# Minibinder mutations against a cupin domain-containing protein

The target was a cupin domain-containing protein from Alphaproteobacteria.

Target sequence: MPEPEARLFPPSRGVPNNPSLPVLIYKAALPADPKAMEEHIGANGWECRWRNGIYDFHHFHSTAHEALGIARGTARVRLGGEEGAEFALGPGDVLVLPAGPGHKKIAGSADFLVVGAYPPGQDYEIEKPNSATLNLSLQAIAKVPLPESDPVGGTQGALTRLWKG

Starting minibinder sequence: RPARTRRDLRRLFRRLVRHLRRKYGFILTPLGRRLLRRAMFRIAAENGGFTERAAYRFSRALQRRFNAFQNDAEFDAFLRDLREKFGIAR

Modelled complex:
């Protein structure tokens, strides 16, 4: 069973991040193939909705948890706001974002391809850093239901131990 | 003439999905395709067809809820495509 790196990001400069739930980073944990990745994540109860990339500006989602599976290529991303940390993503990696953490792509290969997945029924918007709405975003984040399983490890996966409400 | 019948909306949806894949590399999973089509039909119903207002709302759903565009330049280009290649009128 793969174990992720777990990183907690407190609120920072108009980005709510998530003060309670860590970002989980799985390295080379799933097949580097979009169809196989979607089948795996879907079998663990997450809705795979699209294949695309990661935006090149800082953004977050206050109403949904998100899993980003790296099906092809590489990227450097910044997590946790502009004062957060940079991470390298490559084929087979899975980035599991609770509601809140900011993320942006700094650079990436031309073939960078990401599978986007969400817990059932969770809808989101792309939100940009905004100090005036920070408290409302934190309130919304706290209300997002925890998923029943980890998109990588299922009901026995690290998410079920690391994401405690 | 804005598409407004179920038949016309289904035909338009197929064309839009093909265009998104070919020009923007945007690929929907089977589930994502069903969710986006439902959103399109709802938006069209609320606007009396796939009017310019409906097209803008659809494009925002693609941008915000489906992660279809890498940046604002691609979003703006898609709005131009709708006007120029799909005949969406004001």
């Amino acid at each position: 069973m793969p174990e992720p790196e777990a990183r907690l990001f407190p609120p920072s400069r108009g980005v709510p991040n998530n003060p309670s739930l860590p970002v989980l980073i799985y390295k080379a944990a799933l097949p580097a193939d979009p169809k196989a990745m979607e089948e795996h994540i879907g079998a663990n109860g997450w809705e795979c909705r699209w294949r695309n990339g990661i935006y090149d500006f800082h953004h977050f989602h206050s109403t949904a948890h998100e899993a980003l599976g790296i099906a092809r290529g590489t990227a450097r991303v910044r997590l946790g706001g502009e004062e957060g940390a940079e991470f390298a993503l490559g084929p087979g990696d899975v980035l599991v974002l609770p509601a809140g953490p900011g993320h942006k792509k700094i650079a990436g290969s031309a073939d960078f391809l990401v599978v986007g997945a969400y817990p059932p029924g969770q809808d989101y918007e792309i939100e940009k850093p905004n100090s005036a709405t920070l408290n409302l975003s934190l309130q919304a984040i706290a209300k997002v239901p925890l998923p029943e399983s980890d998109p990588v490890g299922g009901t026995q996966g690290a998410l079920t131990r690391l994401w405690k409400g | 003439r804005p598409a407004r019948t179920r038949r016309d909306l289904r035909r338009l949806f197929r064309r839009l999905v093909r265009h998104l894949r070919r020009k923007y590399g945007f690929i929907l999973t089977p589930l994502g395709r069903r969710l986006l089509r439902r959103a399109m039909f709802r938006i069209a119903a609320e606007n009396g067809g796939f009017t310019e207002r409906a097209a803008y709302r659809f494009s925002r759903a693609l941008q915000r809820r489906f992660n279809a565009f890498q940046n604002d330049a691609e979003f703006d280009a898609f709005l131009r495509d709708l006007r120029e290649k799909f005949g969406i009128a004001r």

All structures and binding changes described here are computational predictions, not experimental observations.

## Helices 2 and 3 and their flanking loops

The first design applied L31E+R65Y to the starting binder, which served as the current lead. Binder L31 had packed against target E47, while binder R65 formed a salt bridge with target D123 and a backbone hydrogen bond to target Y124. Introducing the pair was predicted to weaken binding. No reliable complex emerged, but adding a negative charge and removing a positive one beside acidic target residues may have been unfavorable.

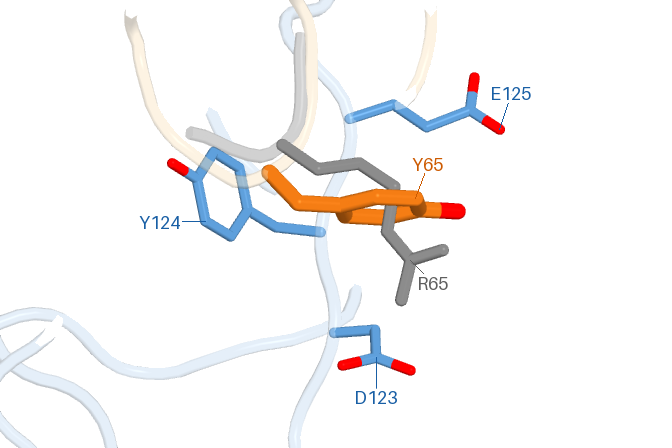
R65Y with target D123, Y124 and E125, showing the old side chain in gray, the new one in orange and target residues in blue. These views use one predicted model apiece and draw its polar contacts as dashes; the text follows the consensus of the predictions, so the two can differ.

G25Y+Q70S altered two binder loops, where G25 had grazed target R51 and Q70 had hydrogen-bonded to target N52. Relative to the current lead, the design was expected to bind worse. Its placement was uncertain, leaving the cause unresolved.

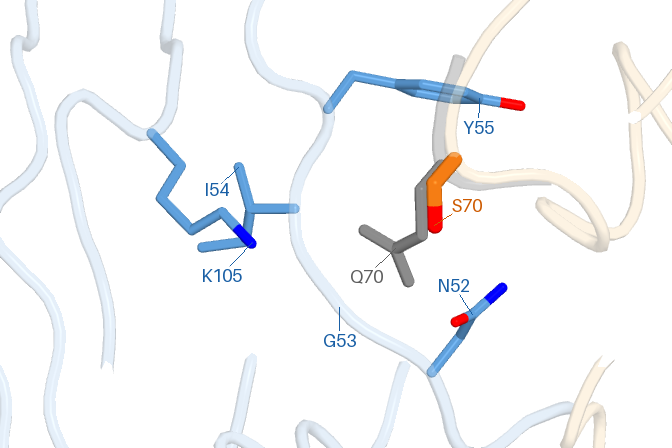
Q70S with target N52, G53, I54, Y55 and K105.

In G32Q+R64L, the original binder glycine had lain lightly against target C48 and R49, and the arginine had formed a salt bridge with target E125. The binder bearing these mutations was predicted to hold the target far less well. It had no dependable pose, possibly because glutamine needed room that glycine had not.

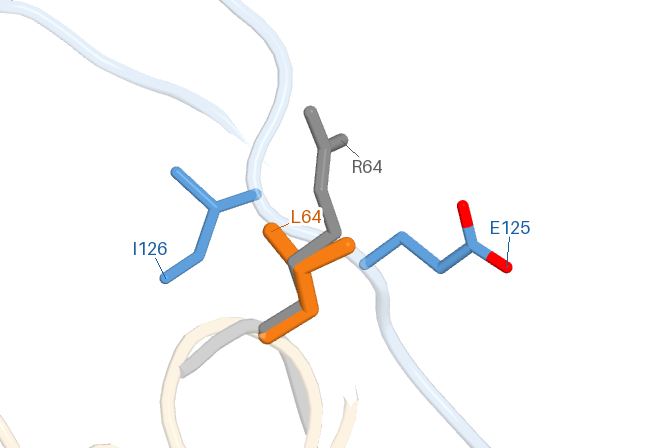
R64L with target E125 and I126.

R64I+R65L replaced the neighboring helix 3 arginines that paired with target E125 and D123. In this binder, the mutations reduced predicted binding. The model could not place it with confidence, though losing both charge pairs at once was a plausible cause.

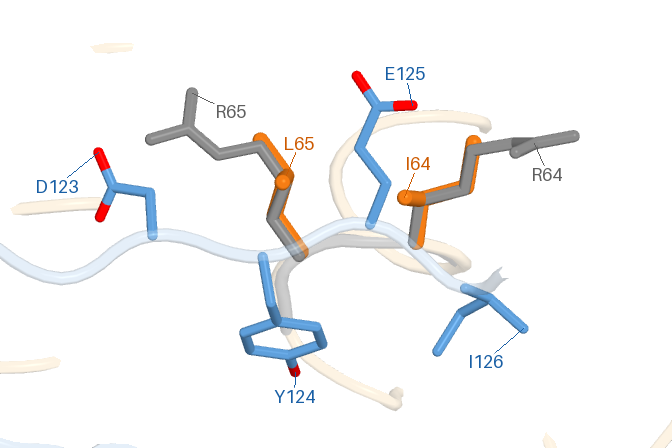
R64I+R65L with target D123, Y124, E125 and I126.

## The loop before helix 2 and the contact with target E125

T29Y+A68F changed two binder loop residues. T29 had hydrogen-bonded to the backbone of target C48 and R49 and packed against both, along with target E38 and W50; the backbone of A68 had bonded to target N52. With the pair introduced, predicted binding weakened sharply. No trustworthy pose was found, and the aromatic rings may have been too large for such close backbone contacts.

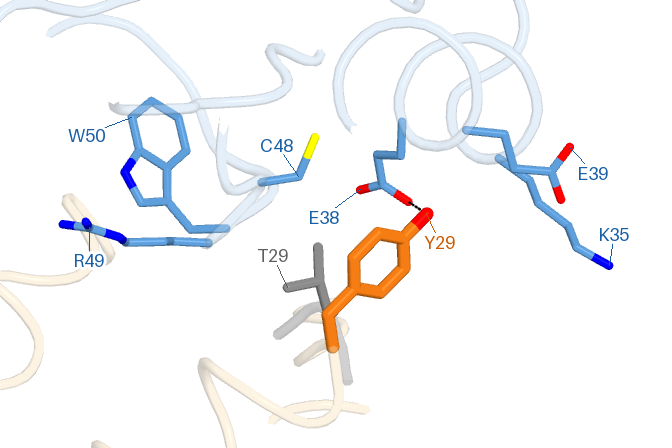
T29Y with target K35, E38, E39, C48, R49 and W50.

F26L+R64Y replaced binder F26, which rested on target W50, and the arginine paired with target E125. Modelled binding was about the same as for the current lead, which was retained. Binder L26 only brushed target W50, R51 and N52, while binder Y64 packed against target E125 and I126. The salt bridge at position 64 therefore appeared dispensable, at least in this combination.

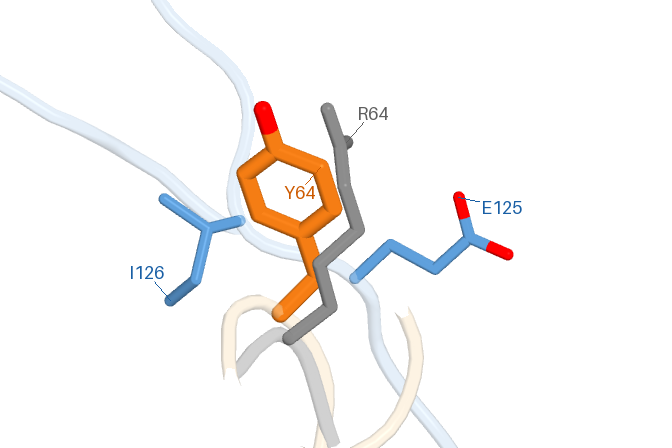
R64Y with target E125 and I126.

G32R+R64H again changed the binder glycine beside target C48 and R49 and the arginine facing target E125. The resulting binder was predicted to attach far more weakly than the current lead. Its pose was unresolved, but arginine at position 32 could have crowded target R49 and repelled its charge.

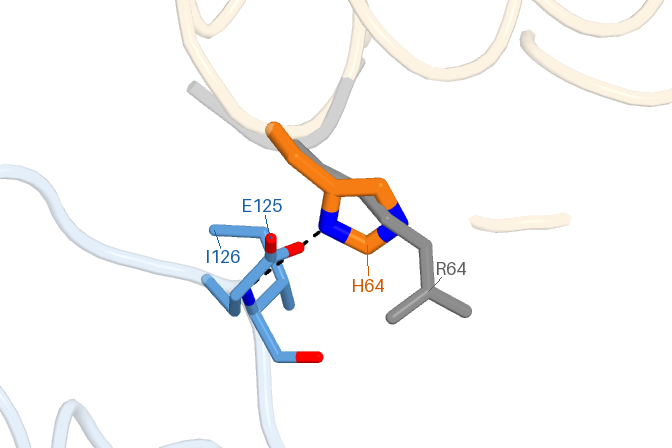
R64H with target E125 and I126.

T29E+R64L replaced the binder threonine bonded to the target backbone at C48 and R49, together with the partner of target E125. The combination greatly reduced computed binding. No credible complex was obtained. Glutamate may have been a poor substitute for a short hydroxyl side chain, although R64L could also have contributed.

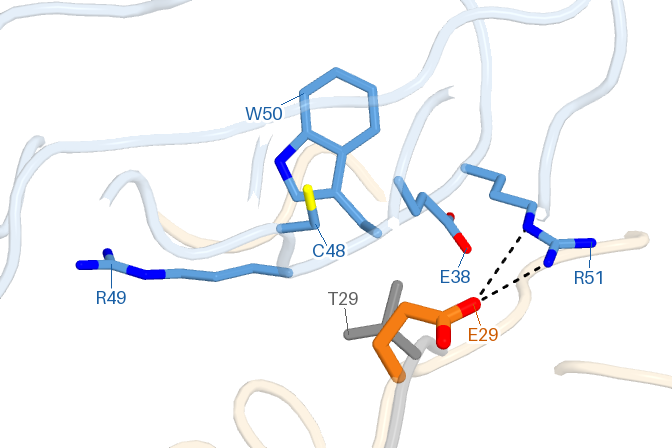
T29E with target E38, C48, R49, W50 and R51.

## The end of helix 3 and its surroundings

In F26M+Q63F, binder F26 had packed on target W50, and binder Q63 had made a backbone hydrogen bond to target Y55. Introducing these mutations was predicted to improve binding greatly, and the design became the current lead. Binder M26 only skimmed target R51 and N52, whereas binder F63 kept the backbone bond and added packing on target F57.

Binder R64 and Q70 gained backbone-to-backbone bonds with target I126 and D56, respectively. Binder R65 traded its salt bridge with target D123 for packing on target E125, and binder T29 lost contact with target E38. Aromatic packing may have seated helix 3 more closely, but neither mutation was tested alone.

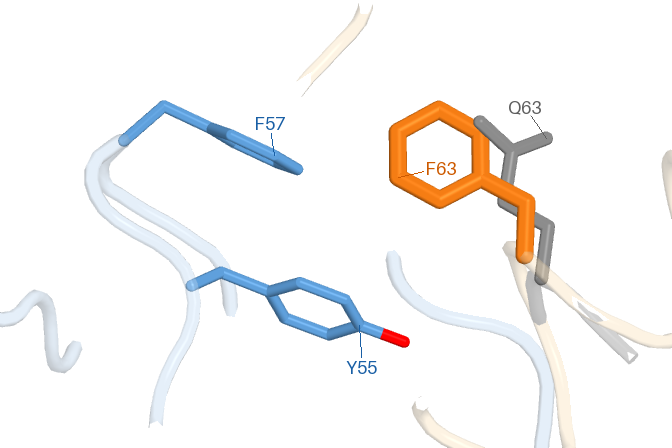
Q63F with target Y55 and F57.

G32S+N71Q changed the binder glycine near target C48 and R49, and an asparagine that packed against and hydrogen-bonded to target D56. Relative to the new lead, the design was expected to bind far worse. It could not be positioned reliably. Every design replacing G32 had fared badly, suggesting little space there, though each carried a second mutation.

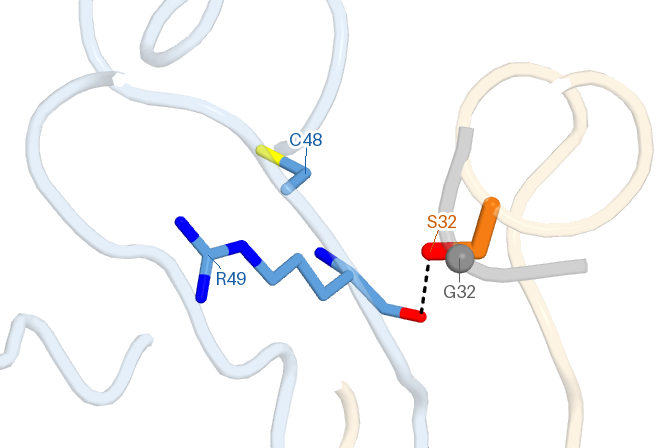
G32S with target C48 and R49.

R64D+D72E replaced binder R64, which paired with target E125 and packed against and bonded to target I126, and binder D72, which only just reached target K128. The binder bearing both was predicted to hold the target better and became the current lead. The longer E72 side chain formed a salt bridge with target K128, and binder A68 gained a backbone bond to target Y55. Binder D64 kept the backbone bond to target I126 but sat near the like-charged target E125. The new contacts may have outweighed that repulsion.

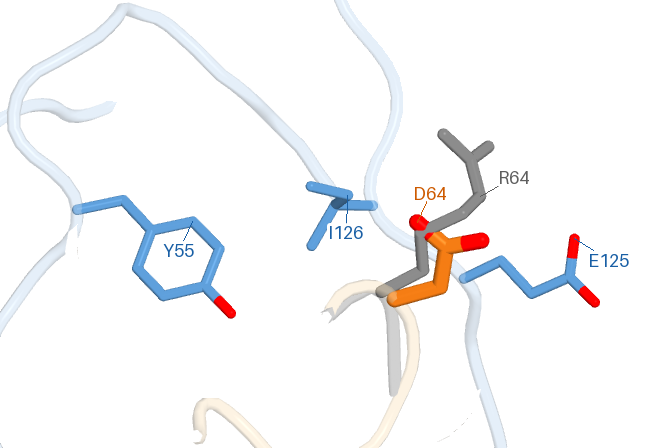
R64D with target Y55, E125 and I126.

## Helix 2 and the stretch from helix 3 to helix 4

L31M+F69M changed binder L31, packed on target E47, and binder F69, now only loosely touching target N52 and Y55. The mutations sharply reduced predicted binding. Binder M31 made only glancing contact with target E47 and C48, and binder M69 formed a backbone bond to target Y55. Binder F63 and D64 lost packing on target I126 and E125, respectively, suggesting that helix 3 had loosened.

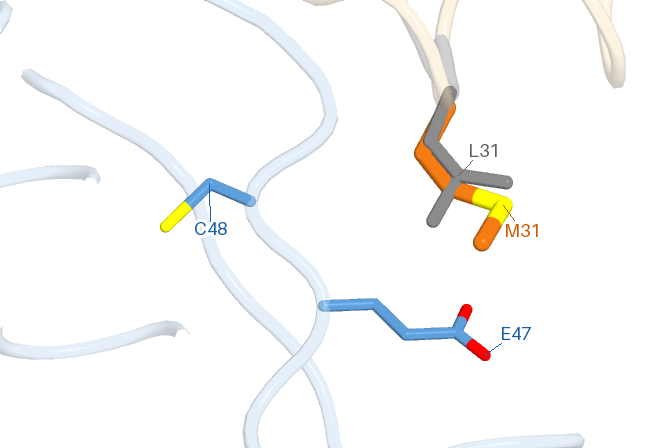
L31M with target E47 and C48.

In R65K+N67R, binder R65 had packed on target E125 and made a backbone bond to target Y124. Binder N67 had packed on target W50 and Y55 and hydrogen-bonded to target N52 and G53. With both replaced, binding was predicted to weaken greatly. Binder R67 gained a salt bridge with target E66 but lost the G53 bond, and binder K65 kept only its backbone bond. Binder F63 and D64 also lost their backbone bonds, and F63 left target F57. The new charge pair apparently could not offset this disruption.

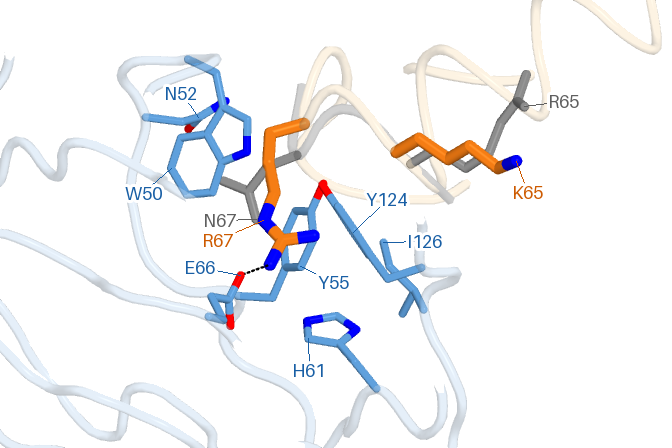
R65K+N67R with target W50, N52, Y55, H61, E66, Y124 and I126.

R65M+N71I replaced the binder arginine contacting target Y124 and E125 and the asparagine bonded to target D56. Relative to the current lead, modelled binding was far worse. Binder M65 retained only the backbone bond to target Y124, and binder I71 merely brushed target Y55 and D56. Binder A68 and Q70 lost backbone bonds to those two residues, respectively. Nonpolar side chains probably suited this acidic surface poorly.

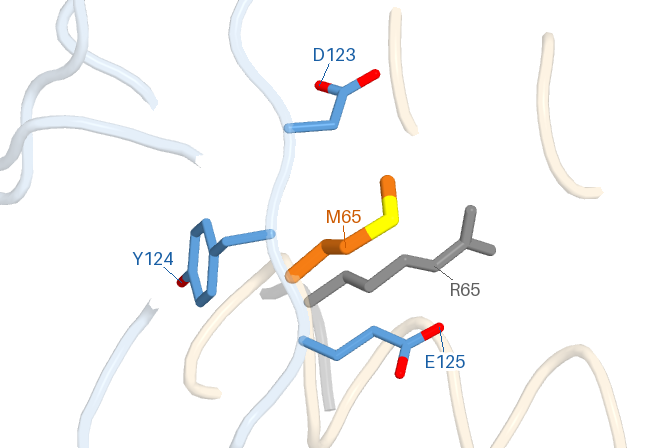
R65M with target D123, Y124 and E125.

A68G+E72S changed binder A68, whose backbone bonded to target N52 and Y55, and binder E72, the partner of target K128. This binder was predicted to hold the target about as well as the current lead, which stayed in place. Binder G68 preserved both bonds, which needed no side chain, while binder S72 made no lasting contact. Binder N67 lost packing on target Y55, but binder M26 and Q70 gained contacts with target N52, perhaps compensating.

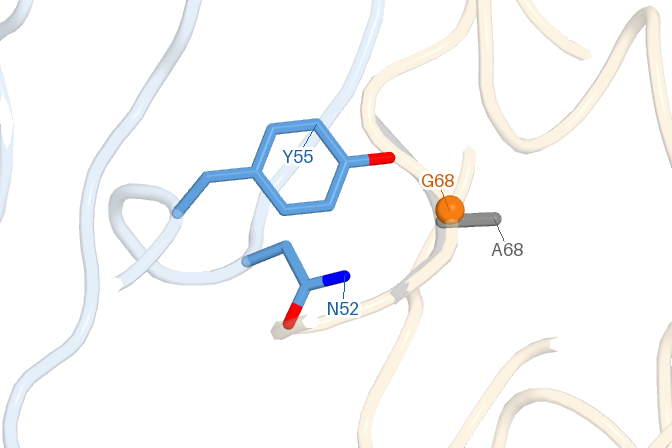
A68G with target N52 and Y55.

L31F+E72K replaced the binder residues touching target E47 and K128, respectively. The pair reduced predicted binding. Binder F31 still packed on target E47, but binder K72 had no steady contact, and binder N67 lost packing on target Y55. Since the salt bridge had been lost before with little change, repulsion from target K128 or the bulk of F31 may have mattered more.

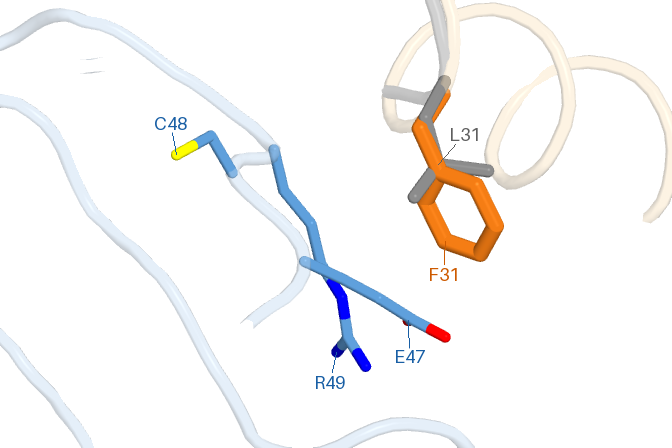
L31F with target E47, C48 and R49.

In T29S+F63R, binder T29 had packed against and bonded to target C48 and R49, while binder F63 had packed on target Y55, F57 and I126. Introducing both was predicted to weaken binding greatly. Binder S29 kept the hydrogen bonds but lost packing on target C48, and binder R63 kept only its backbone bond to target Y55. Binder A68 lost its bond to target Y55, and binder N71 disengaged from target D56. Reduced nonpolar packing was a likely cause.

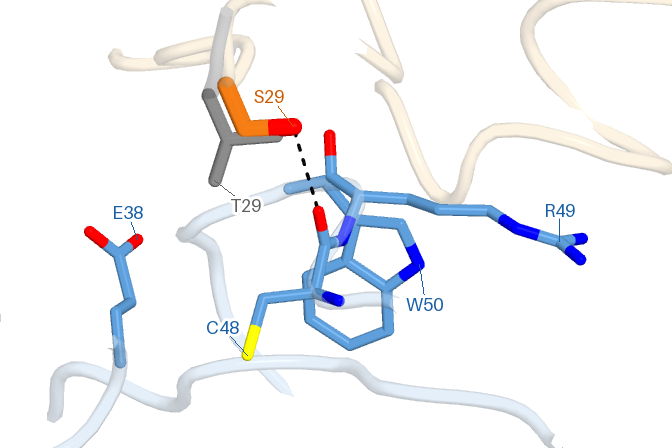
T29S with target E38, C48, R49 and W50.

## The overall interface

The best design carried F26M+Q63F+R64D+D72E. It was predicted to bind far better than the starting binder, with a confidently modelled interface.

Final minibinder sequence: RPARTRRDLRRLFRRLVRHLRRKYGMILTPLGRRLLRRAMFRIAAENGGFTERAAYRFSRALFDRFNAFQNEAEFDAFLRDLREKFGIAR

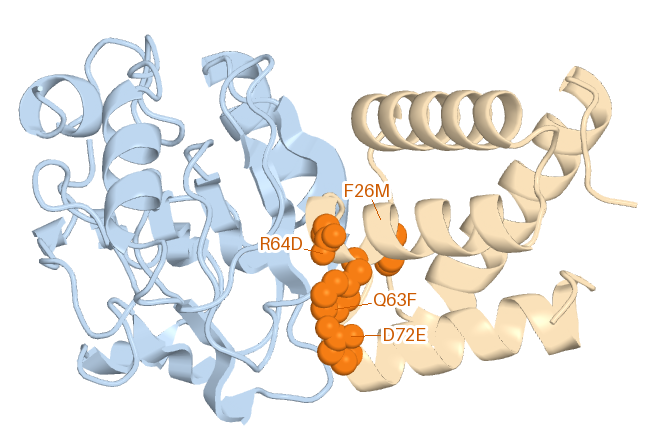
The final complex, with the target in pale blue, the binder in pale orange and side chains differing from the start as orange spheres.

Because mutations came in pairs, preferences at single positions remained inferences. Along the target strand from E47 to R51, the predictions favored backbone pairing through binder I27 and T29, with threonine supplying both a hydroxyl and packing. They also favored leucine at binder position 31 and glycine at 32. Binder L35 packed on target R49.

On the other side of the interface, the predictions favored an aromatic ring at binder position 63 against target Y55, F57 and I126, and arginine at 65 beside target Y124 and E125. They favored asparagines at binder positions 67 and 71 for bonding to target G53 and D56, and a small residue at 68. Binder positions 26 and 64 accepted varied side chains, and glutamate at 72 suited target K128 without appearing essential.

The predictions argued against adding a side chain at binder position 32, bulk at 29 or positive charge at 63 or 72, and against gaining a salt bridge at the expense of backbone hydrogen bonds and aromatic packing.